Student: The target is a rhodanese-like domain-containing protein from Lacticaseibacillus.

Target sequence: MTRRYKQYGGEIDGAQFEETMRKAQVIDLRESRDFHKSHVMGARNVPYSQFKEKIVGLRKDLPIYMYDMTGAVSLRAARRFQKAGFTQIYWLKNGFDQWSGKTKSDRH

Starting nanobody sequence: QVQLQESGGGLVQAGGSLRLSCAASGSVTSNSVMGWYRQAPGKQREFVAISYKTLNLYAGSVKGRFTISRDNAKNTVYLQMNSLEPEDTAVYYCNVETKSGEYWGQGTQVTVSA

Predicted structure:
């Protein structure tokens, strides 16, 4: 498992994510309710429950930077991205729970 | 402040290889984002590759053909370019992002002939 994720990317820490995310498609894998309350600035919501349908509009030639709440589902999502033809797939260590960068909250 | 000196550009036939180097002087640390961008005639400057600590990212058009690396002891970033195509013809620019600002080299011409 751990050796295979290096073929398409891997886990990165908050500083790596924040300092380089402008070059990537930033993906929030949480459900829309959690996304609207607070999310990484610039993120798109691709709930893991709707993964297949929601990834259709993403560009395969750009890196994926994704996160969930704690990192629990990110490895599984990375495998699905790889199977869909994405080649640079990174996810945030410890998920949104530990994020200290800029966030956005959607208005009601 | 940071000064950048690029080298390694030139003329090469399609399928060939080149290695670009960029030596940085001044206030550059291992926490700096170093990278390469390129600009073909009539096009906007585009991202090619960046390196930050152990993380390397590439534009999709070069992934698998180009490899960025850096030597923090020398404050130097490299771009190994393999399987070059005419579409890779451009001026290649070194870029360093630090806490104090963003710095650019003067550029080095890469020309790939059919």
């Amino acid at each position: 498992m751990t050796r295979r994720y290096k073929q398409y990317g891997g886990e990165i820490d908050g500083a790596q994510f924040e300092e380089t995310m402008r070059k990537a498609q930033v993906i929030d894998l949480r459900e829309s309710r959690d996304f609207h309350k607070s999310h990484v600035m610039g993120a798109r919501n691709v709930p893991y429950s709707q993964f297949k349908e929601k990834i259709v509009g993403l560009r395969k030639d750009l890196p994926i930077y994704m996160y969930d709440m704690t990192g629990a589902v990110s490895l599984r999502a990375a495998r699905r991205f790889q199977k869909a033809g994405f080649t640079q797939i990174y996810w945030l260590k410890n998920g949104f729970d530990q994020w200290s960068g800029k966030t956005k909250s959607d208005r009601h | 402040q940071v000064q950048l000196q690029e080298s390694g550009g030139g003329l090469v036939q399609a399928g060939g290889s080149l290695r670009l180097s960029c030596a940085a002087s001044g206030s550059v640390t291992s926490n700096s984002v170093m990278g390469w961008y390129r600009q073909a005639p009539g096009k906007q400057r585009e991202f090619v590759a960046i390196s930050y600590k152990t993380l390397n990212l590439y534009a999709g058009s070069v992934k698998g053909r180009f490899t960025i690396s850096r030597d923090n002891a020398k404050n130097t970033v490299y771009l190994q370019m393999n399987s070059l195509e005419p579409e890779d013809t451009a001026v290649y620019y070194c870029n360093v992002e630090t806490k104090s600002g963003e710095y650019w080299g003067q550029g080095t011409q890469v020309t790939v002939s059919a």

All structures and outcomes here are computed, so any verdict on binding is a prediction untested by experiment.

Numbering each chain sequentially, what happens with glycine in place of the binder's Asn56, in CDR2, and aspartate in place of its Glu97, in CDR3?

Tutor: The pair is strongly disfavored by the calculation. In the starting design, the backbone of Asn56 hydrogen-bonds to target Tyr90, and Glu97 forms a salt bridge with target Arg22. The variant cannot be placed reliably on the target, so its contacts are unknown. Glycine may loosen the backbone, and aspartate offers the same charge with less reach, but their effects cannot be separated. The starting sequence remains the working design.

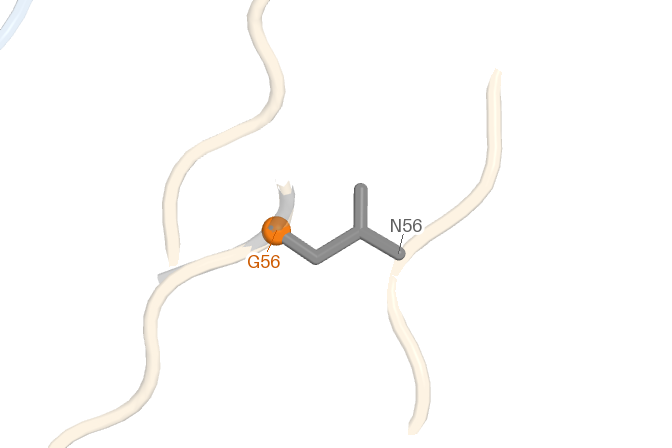
Glycine in place of binder Asn56, with the old side chain gray and the new residue orange; target residues, blue in close-ups, are too distant to appear here. The close-ups each come from a single predicted structure, whose polar contacts are dashed; the text goes by what most predictions agree on, which may be fewer bonds.

Student: What about glycine in place of Tyr58 and isoleucine in place of Ala59, both in the binder's CDR2?

Tutor: That is a large predicted loss. Tyr58 makes a backbone hydrogen bond to Gln88 on a target strand, while Ala59 only grazes target Asp61. No dependable complex emerges for the variant. Glycine could in principle make the same bond, but its flexibility may unsettle the geometry, and isoleucine may be too bulky for the alanine's space.

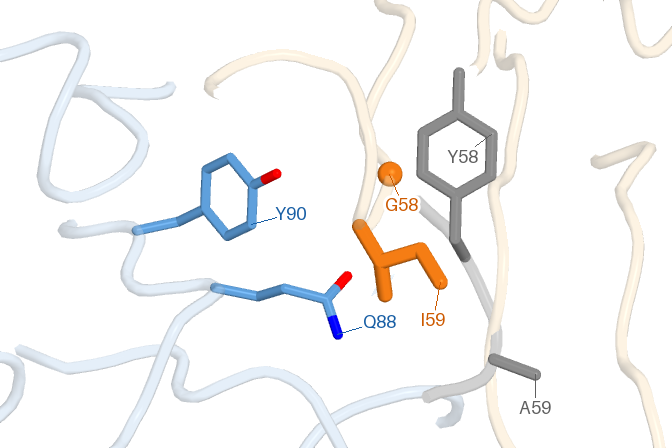
Glycine in place of Tyr58 and isoleucine in place of Ala59, with target Gln88 and Tyr90.

Student: Suppose the binder has tryptophan in place of Tyr52 and leucine in place of Asn56.

Tutor: These CDR2 substitutions are predicted to be highly deleterious together. Tyr52 lies against Gln16, Glu19 and Thr20 on a target helix, and Asn56 supplies the backbone bond to target Tyr90. With no trustworthy model of the new complex, I can only infer that the larger ring crowds the helix or that leucine suits the local backbone shape less well than asparagine.

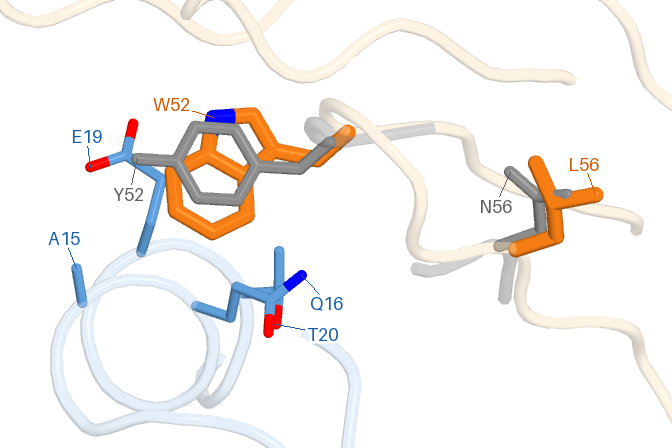
Tryptophan in place of Tyr52 and leucine in place of Asn56, with target Ala15, Gln16, Glu19 and Thr20.

Student: How does the binder fare with isoleucine in place of Tyr52 and aspartate in place of Glu97?

Tutor: The calculation heavily disfavors it and leaves its position on the target uncertain. Isoleucine replaces the flat ring on the target helix with a branched side chain that may cover that surface poorly. Aspartate also shortens the partner of target Arg22, so either substitution could be responsible.

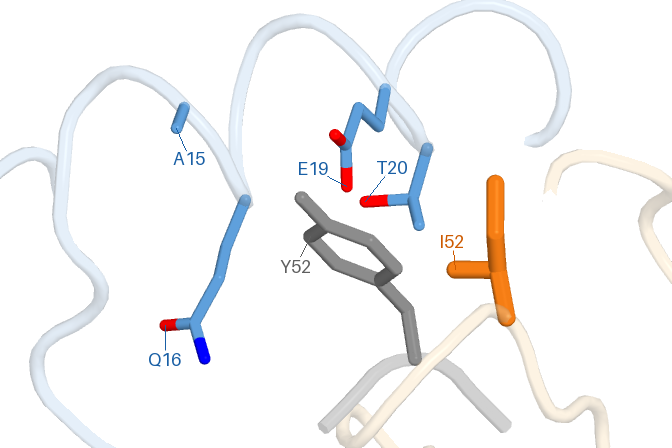
Isoleucine in place of Tyr52, beside target Ala15, Gln16, Glu19 and Thr20.

Student: And serine in place of Val33, in CDR1, with asparagine in place of Leu57, in CDR2?

Tutor: A large predicted loss follows, with no convincing bound arrangement. Val33 only brushes target Glu19, whereas Leu57 rests on target Pro63, Tyr65 and Tyr90. Those rings offer a largely nonpolar surface, where a polar amide might shed water without finding hydrogen-bond partners. That makes position 57 the likelier cause, though this design does not isolate it.

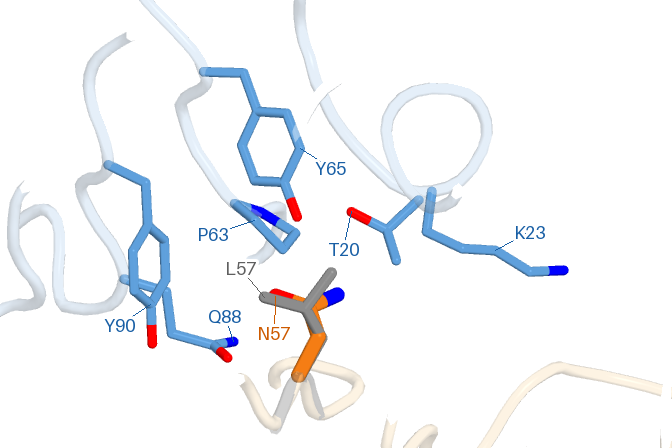
Asparagine in place of Leu57, overlaid on the working design's pose near target Pro63, Tyr65 and Tyr90.

Student: What comes of asparagine in place of Lys53 and tyrosine in place of Leu57, both in CDR2?

Tutor: This design is strongly disfavored by the calculation. Lys53 has only a glancing contact with target Gln16, while Leu57 is fitted against the proline and tyrosines. The variant has no reliable placement. A long, rigid tyrosine may not fit where leucine does, although removing the lysine's charge could also matter.

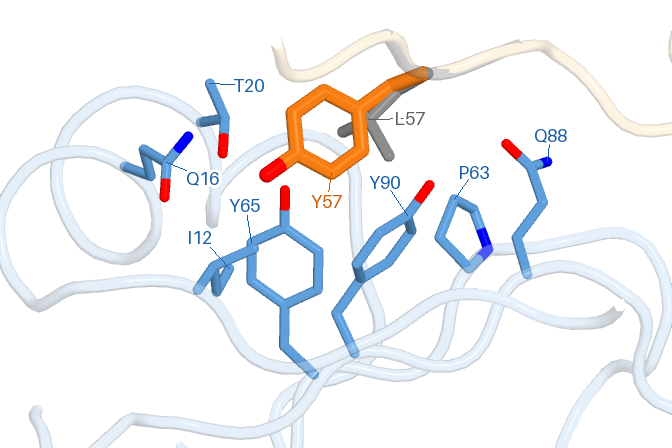
Tyrosine in place of Leu57, superimposed on the working design's pose among target residues including Pro63, Tyr65 and Tyr90.

Student: Consider glycine in place of the binder's Val33 and aspartate in place of its Glu97.

Tutor: The combination is predicted to be severely deleterious. The original residues provide a light touch on target Glu19 and the salt bridge to target Arg22, and the new contacts cannot be established. Valine's small contact hardly explains so large an effect. Glycine might destabilize CDR1, or aspartate might hold its charge in an awkward spot.

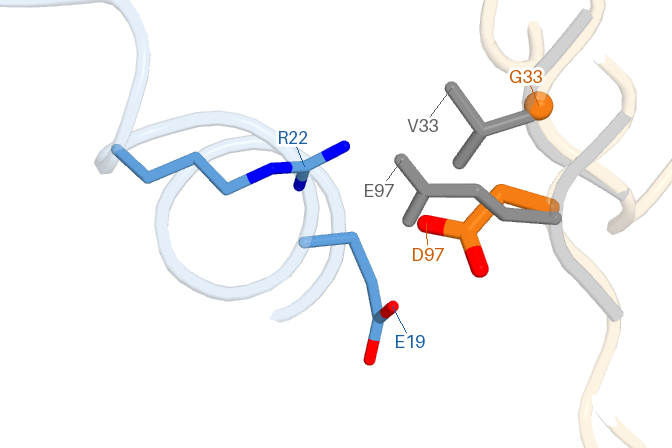
Aspartate in place of Glu97 and glycine in place of Val33, laid onto the working design's pose with target Glu19 and Arg22.

Student: What if CDR2 carries glutamine in place of Tyr52 and valine in place of Leu55?

Tutor: The result is a large predicted loss, without a credible model of the complex. Tyr52 covers part of the target helix, and Leu55 reaches between target Gln16 and Thr20 on that helix and Ile12 and Tyr90 on the strands. Glutamine lacks the ring and valine is shorter than leucine, so both could thin out the packing.

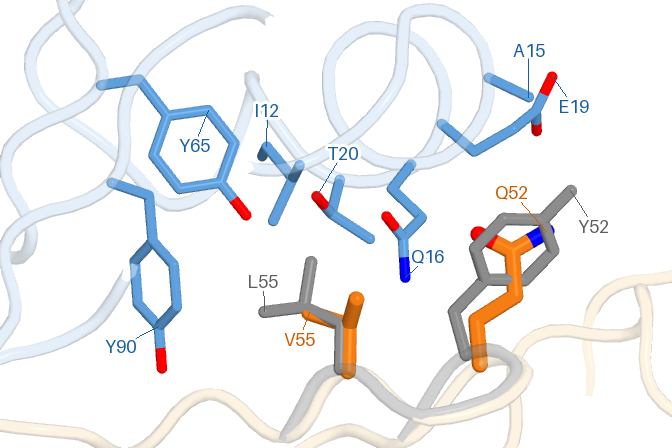
Valine in place of Leu55 and glutamine in place of Tyr52, overlaid on the working design's pose near target Ile12, Gln16, Glu19, Thr20 and Tyr90.

Student: How about serine in place of Thr54, in CDR2?

Tutor: That substitution is favored by the calculation. Thr54 hydrogen-bonds to target Gln16, whereas Ser54 only skims it, so the contacts do not explain the gain. Serine keeps the hydroxyl and drops a methyl group, which might let the loop settle more comfortably. The working design now carries Ser54.

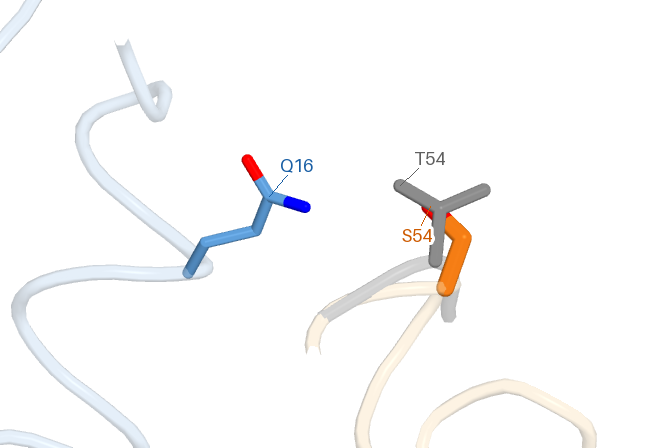
Serine in place of Thr54, beside target Gln16.

Student: From there, what happens with glycine in place of the binder's Ser54 and tyrosine in place of its Leu57?

Tutor: They bring a large predicted loss, and the binder finds no well-defined position. Glycine removes the side chain near target Gln16, and tyrosine enlarges the one facing target Pro63, Tyr65 and Tyr90. Both designs with Tyr57 fare badly, which casts suspicion on it, but each includes another substitution. The working design keeps Ser54 and Leu57.

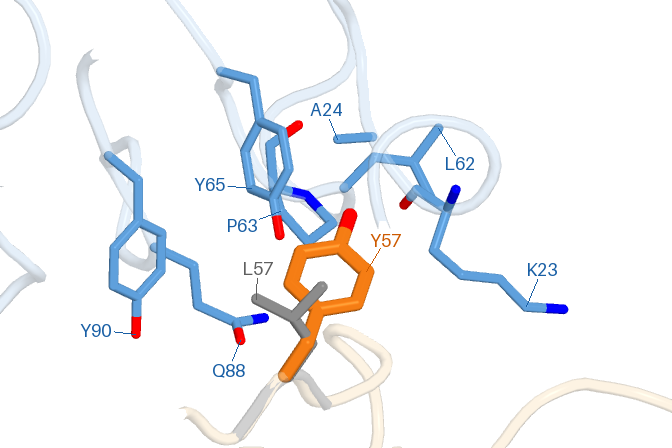
Tyrosine in place of Leu57, set onto the working design's pose near target Lys23, Pro63, Tyr65 and Tyr90.

Student: What about histidine in place of Tyr52 and asparagine in place of Ala59, in CDR2?

Tutor: The calculation strongly disfavors this pair. His52 retains the packing on target Gln16, Glu19 and Thr20 and adds hydrogen bonding to Gln16, including through backbone. Asn59 grazes target Asp61, as alanine does, along with Leu62 and Gln88. Elsewhere, binder Glu97 and Glu102 gain salt bridges to target Lys23, and framework Phe47 shifts from that lysine to target Pro63.

Meanwhile, binder Lys53 loses a backbone hydrogen bond to target Gln16, and binder Leu55 loses its packing on target Ile12. The contacts do not clearly account for the size of the loss, but the new polar interactions may fail to repay the cost of shedding water and disturbing the packing.

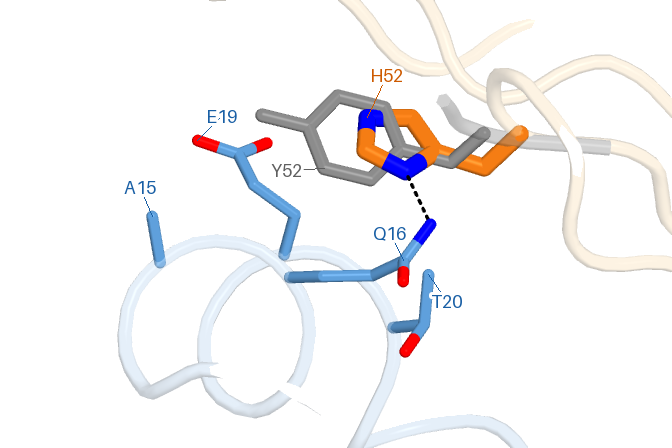
Histidine in place of Tyr52, with target Ala15, Gln16, Glu19 and Thr20.

Student: And if the binder has phenylalanine in place of Tyr52 and serine in place of Glu97?

Tutor: That is a predicted gain, and both join Ser54 in the working design. Phe52 keeps the contacts with target Gln16, Glu19 and Thr20 and adds Ala15, suggesting that a ring without the hydroxyl suits this helix. Ser97 has no persistent target contact, so the salt bridge to target Arg22 is gone. Neither substitution can take sole credit, but the bridge is dispensable here, which cautions against blaming the earlier Asp97 results simply on its disruption.

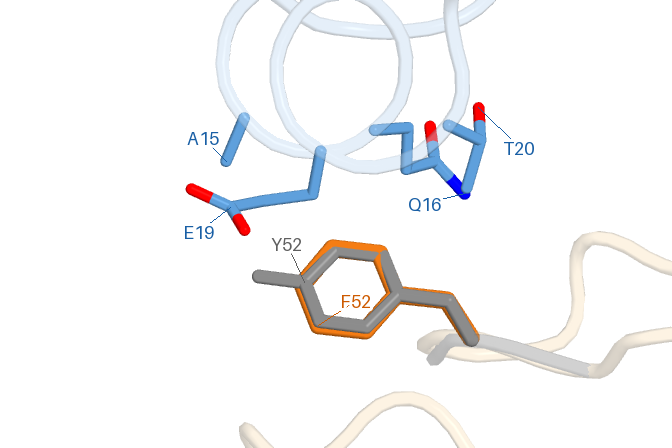
Phenylalanine in place of Tyr52, with target Ala15, Gln16, Glu19 and Thr20.

Student: What follows from lysine in place of the binder's Val33 and isoleucine in place of its Leu55?

Tutor: Together they are predicted to be highly deleterious. Val33 sits at the edge of target Glu19, so lysine might seem a natural partner, but there is no reliable complex to support such a pairing. Isoleucine branches closer to the backbone than leucine and may fit poorly among target Ile12, Gln16, Thr20 and Tyr90. The long, charged lysine could equally be at fault, and neither is kept.

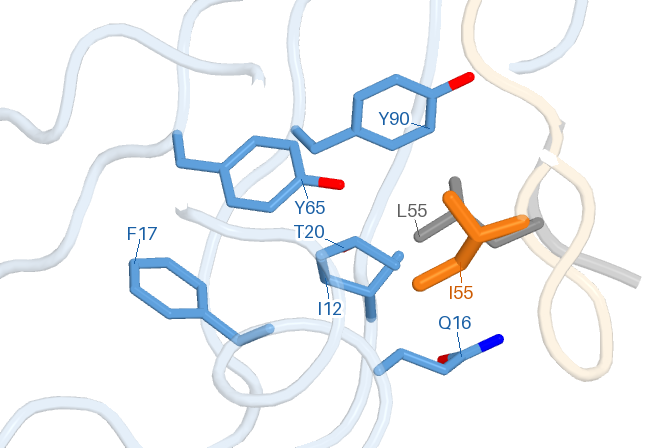
Isoleucine in place of Leu55, overlaid on the working design's pose near target Ile12, Gln16, Thr20 and Tyr90.

Student: Take isoleucine in place of Val33, in CDR1, and leucine in place of Ile50, in CDR2.

Tutor: This pair is predicted to be beneficial. Ile33, like valine, scarcely meets target Glu19. Ile50 at this stage rests on target Thr20, while Leu50 also reaches target Lys23, whose hydrocarbon stem can accommodate a nonpolar neighbor. Binder Phe52 gains a backbone hydrogen bond to target Gln16, and binder Lys53 settles against that glutamine and forms a salt bridge with target Asp13.

In exchange, binder Tyr37 loses packing on target Lys23, Phe52 loses it on target Thr20, and the backbone bond between binder Gly60 and target Asp61 disappears. The gain may therefore come from a small resettling of the interface, with each substitution's share unknown. Both enter the working design.

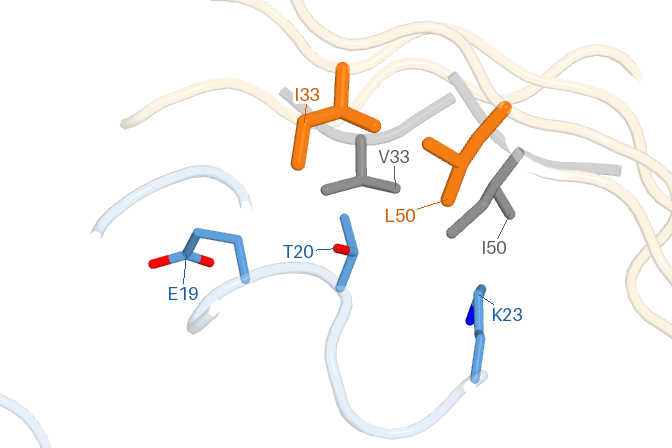
Leucine in place of Ile50 and isoleucine in place of Val33, with target Glu19, Thr20 and Lys23.

Student: What does glutamine in place of the binder's Phe52 do?

Tutor: It produces a large predicted loss by itself. Phe52 lies across target Ala15, Gln16 and Glu19 and has the backbone bond to Gln16, whereas the variant cannot be positioned with any certainty. A flexible, polar side chain presumably cannot replace the ring's broad face on the helix. Phe52 stays.

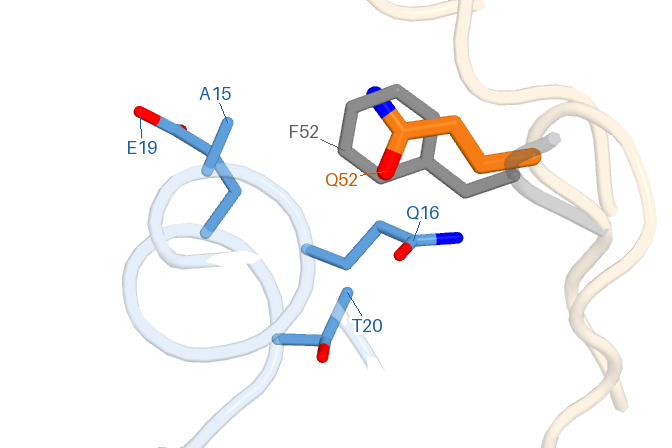
Glutamine in place of Phe52, superimposed on the working design's pose with target Ala15, Gln16, Glu19 and Thr20.

Student: And glutamine in place of the binder's Leu50?

Tutor: It is heavily disfavored by the calculation. Leu50 nestles against target Thr20 and Lys23, and no dependable bound structure appears with glutamine. Since isoleucine and leucine both support a modelled interface and glutamine is similar in size, polarity is the likely problem. Leu50 is retained.

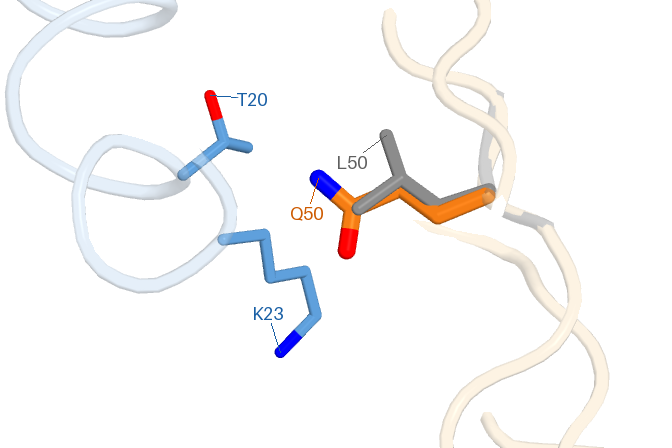
Glutamine in place of Leu50, laid onto the working design's pose with target Thr20 and Lys23.

Student: Which design comes out best overall?

Tutor: The one with isoleucine in place of Val33, leucine in place of Ile50, phenylalanine in place of Tyr52, serine in place of Thr54 and serine in place of Glu97. It is a large predicted gain over the start, and its interface is modelled with confidence.

Final sequence: QVQLQESGGGLVQAGGSLRLSCAASGSVTSNSIMGWYRQAPGKQREFVALSFKSLNLYAGSVKGRFTISRDNAKNTVYLQMNSLEPEDTAVYYCNVSTKSGEYWGQGTQVTVSA

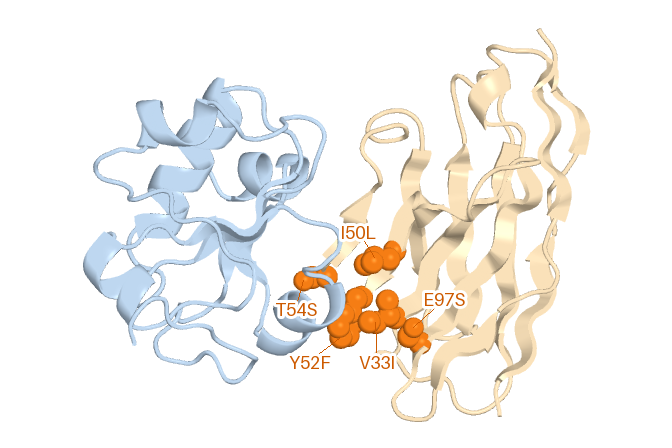
The whole final complex, with the target pale blue, the binder pale orange and the side chains that differ from the start as orange spheres.

Student: So what does this target want from a binder?

Tutor: The predictions favor an interface carried by CDR2, with closely fitted nonpolar side chains. Phenylalanine at 52 covers the target helix, leucine at 50 meets target Thr20 and Lys23, leucine at 55 spans helix and strands, and leucine at 57 sits on target Lys23, Pro63, Tyr65 and Tyr90. The evidence is most direct at 50 and 52, since 55 and 57 change only alongside other positions.

Polar contacts surround that core in the best model. Binder Lys53 pairs with target Asp13, and the small Ser54 now hydrogen-bonds to target Gln16. The backbones of binder Asn56 and Tyr58 bond to target Tyr90 and Gln88, respectively. From the framework, Tyr37 hydrogen-bonds to target Lys23, Phe47 leans on that same lysine, and Lys63 lies against target Thr87 and Gln88. Position 97 needs no salt bridge in this setting.

The predictions argue against glutamine at 50 or 52. More tentatively, because the evidence comes from paired substitutions, they discourage tryptophan, histidine or isoleucine at 52, valine or isoleucine at 55, asparagine or tyrosine at 57, and glycine at 54, 56 or 58. At 33, they favor designs with valine or isoleucine over those with glycine, serine or lysine.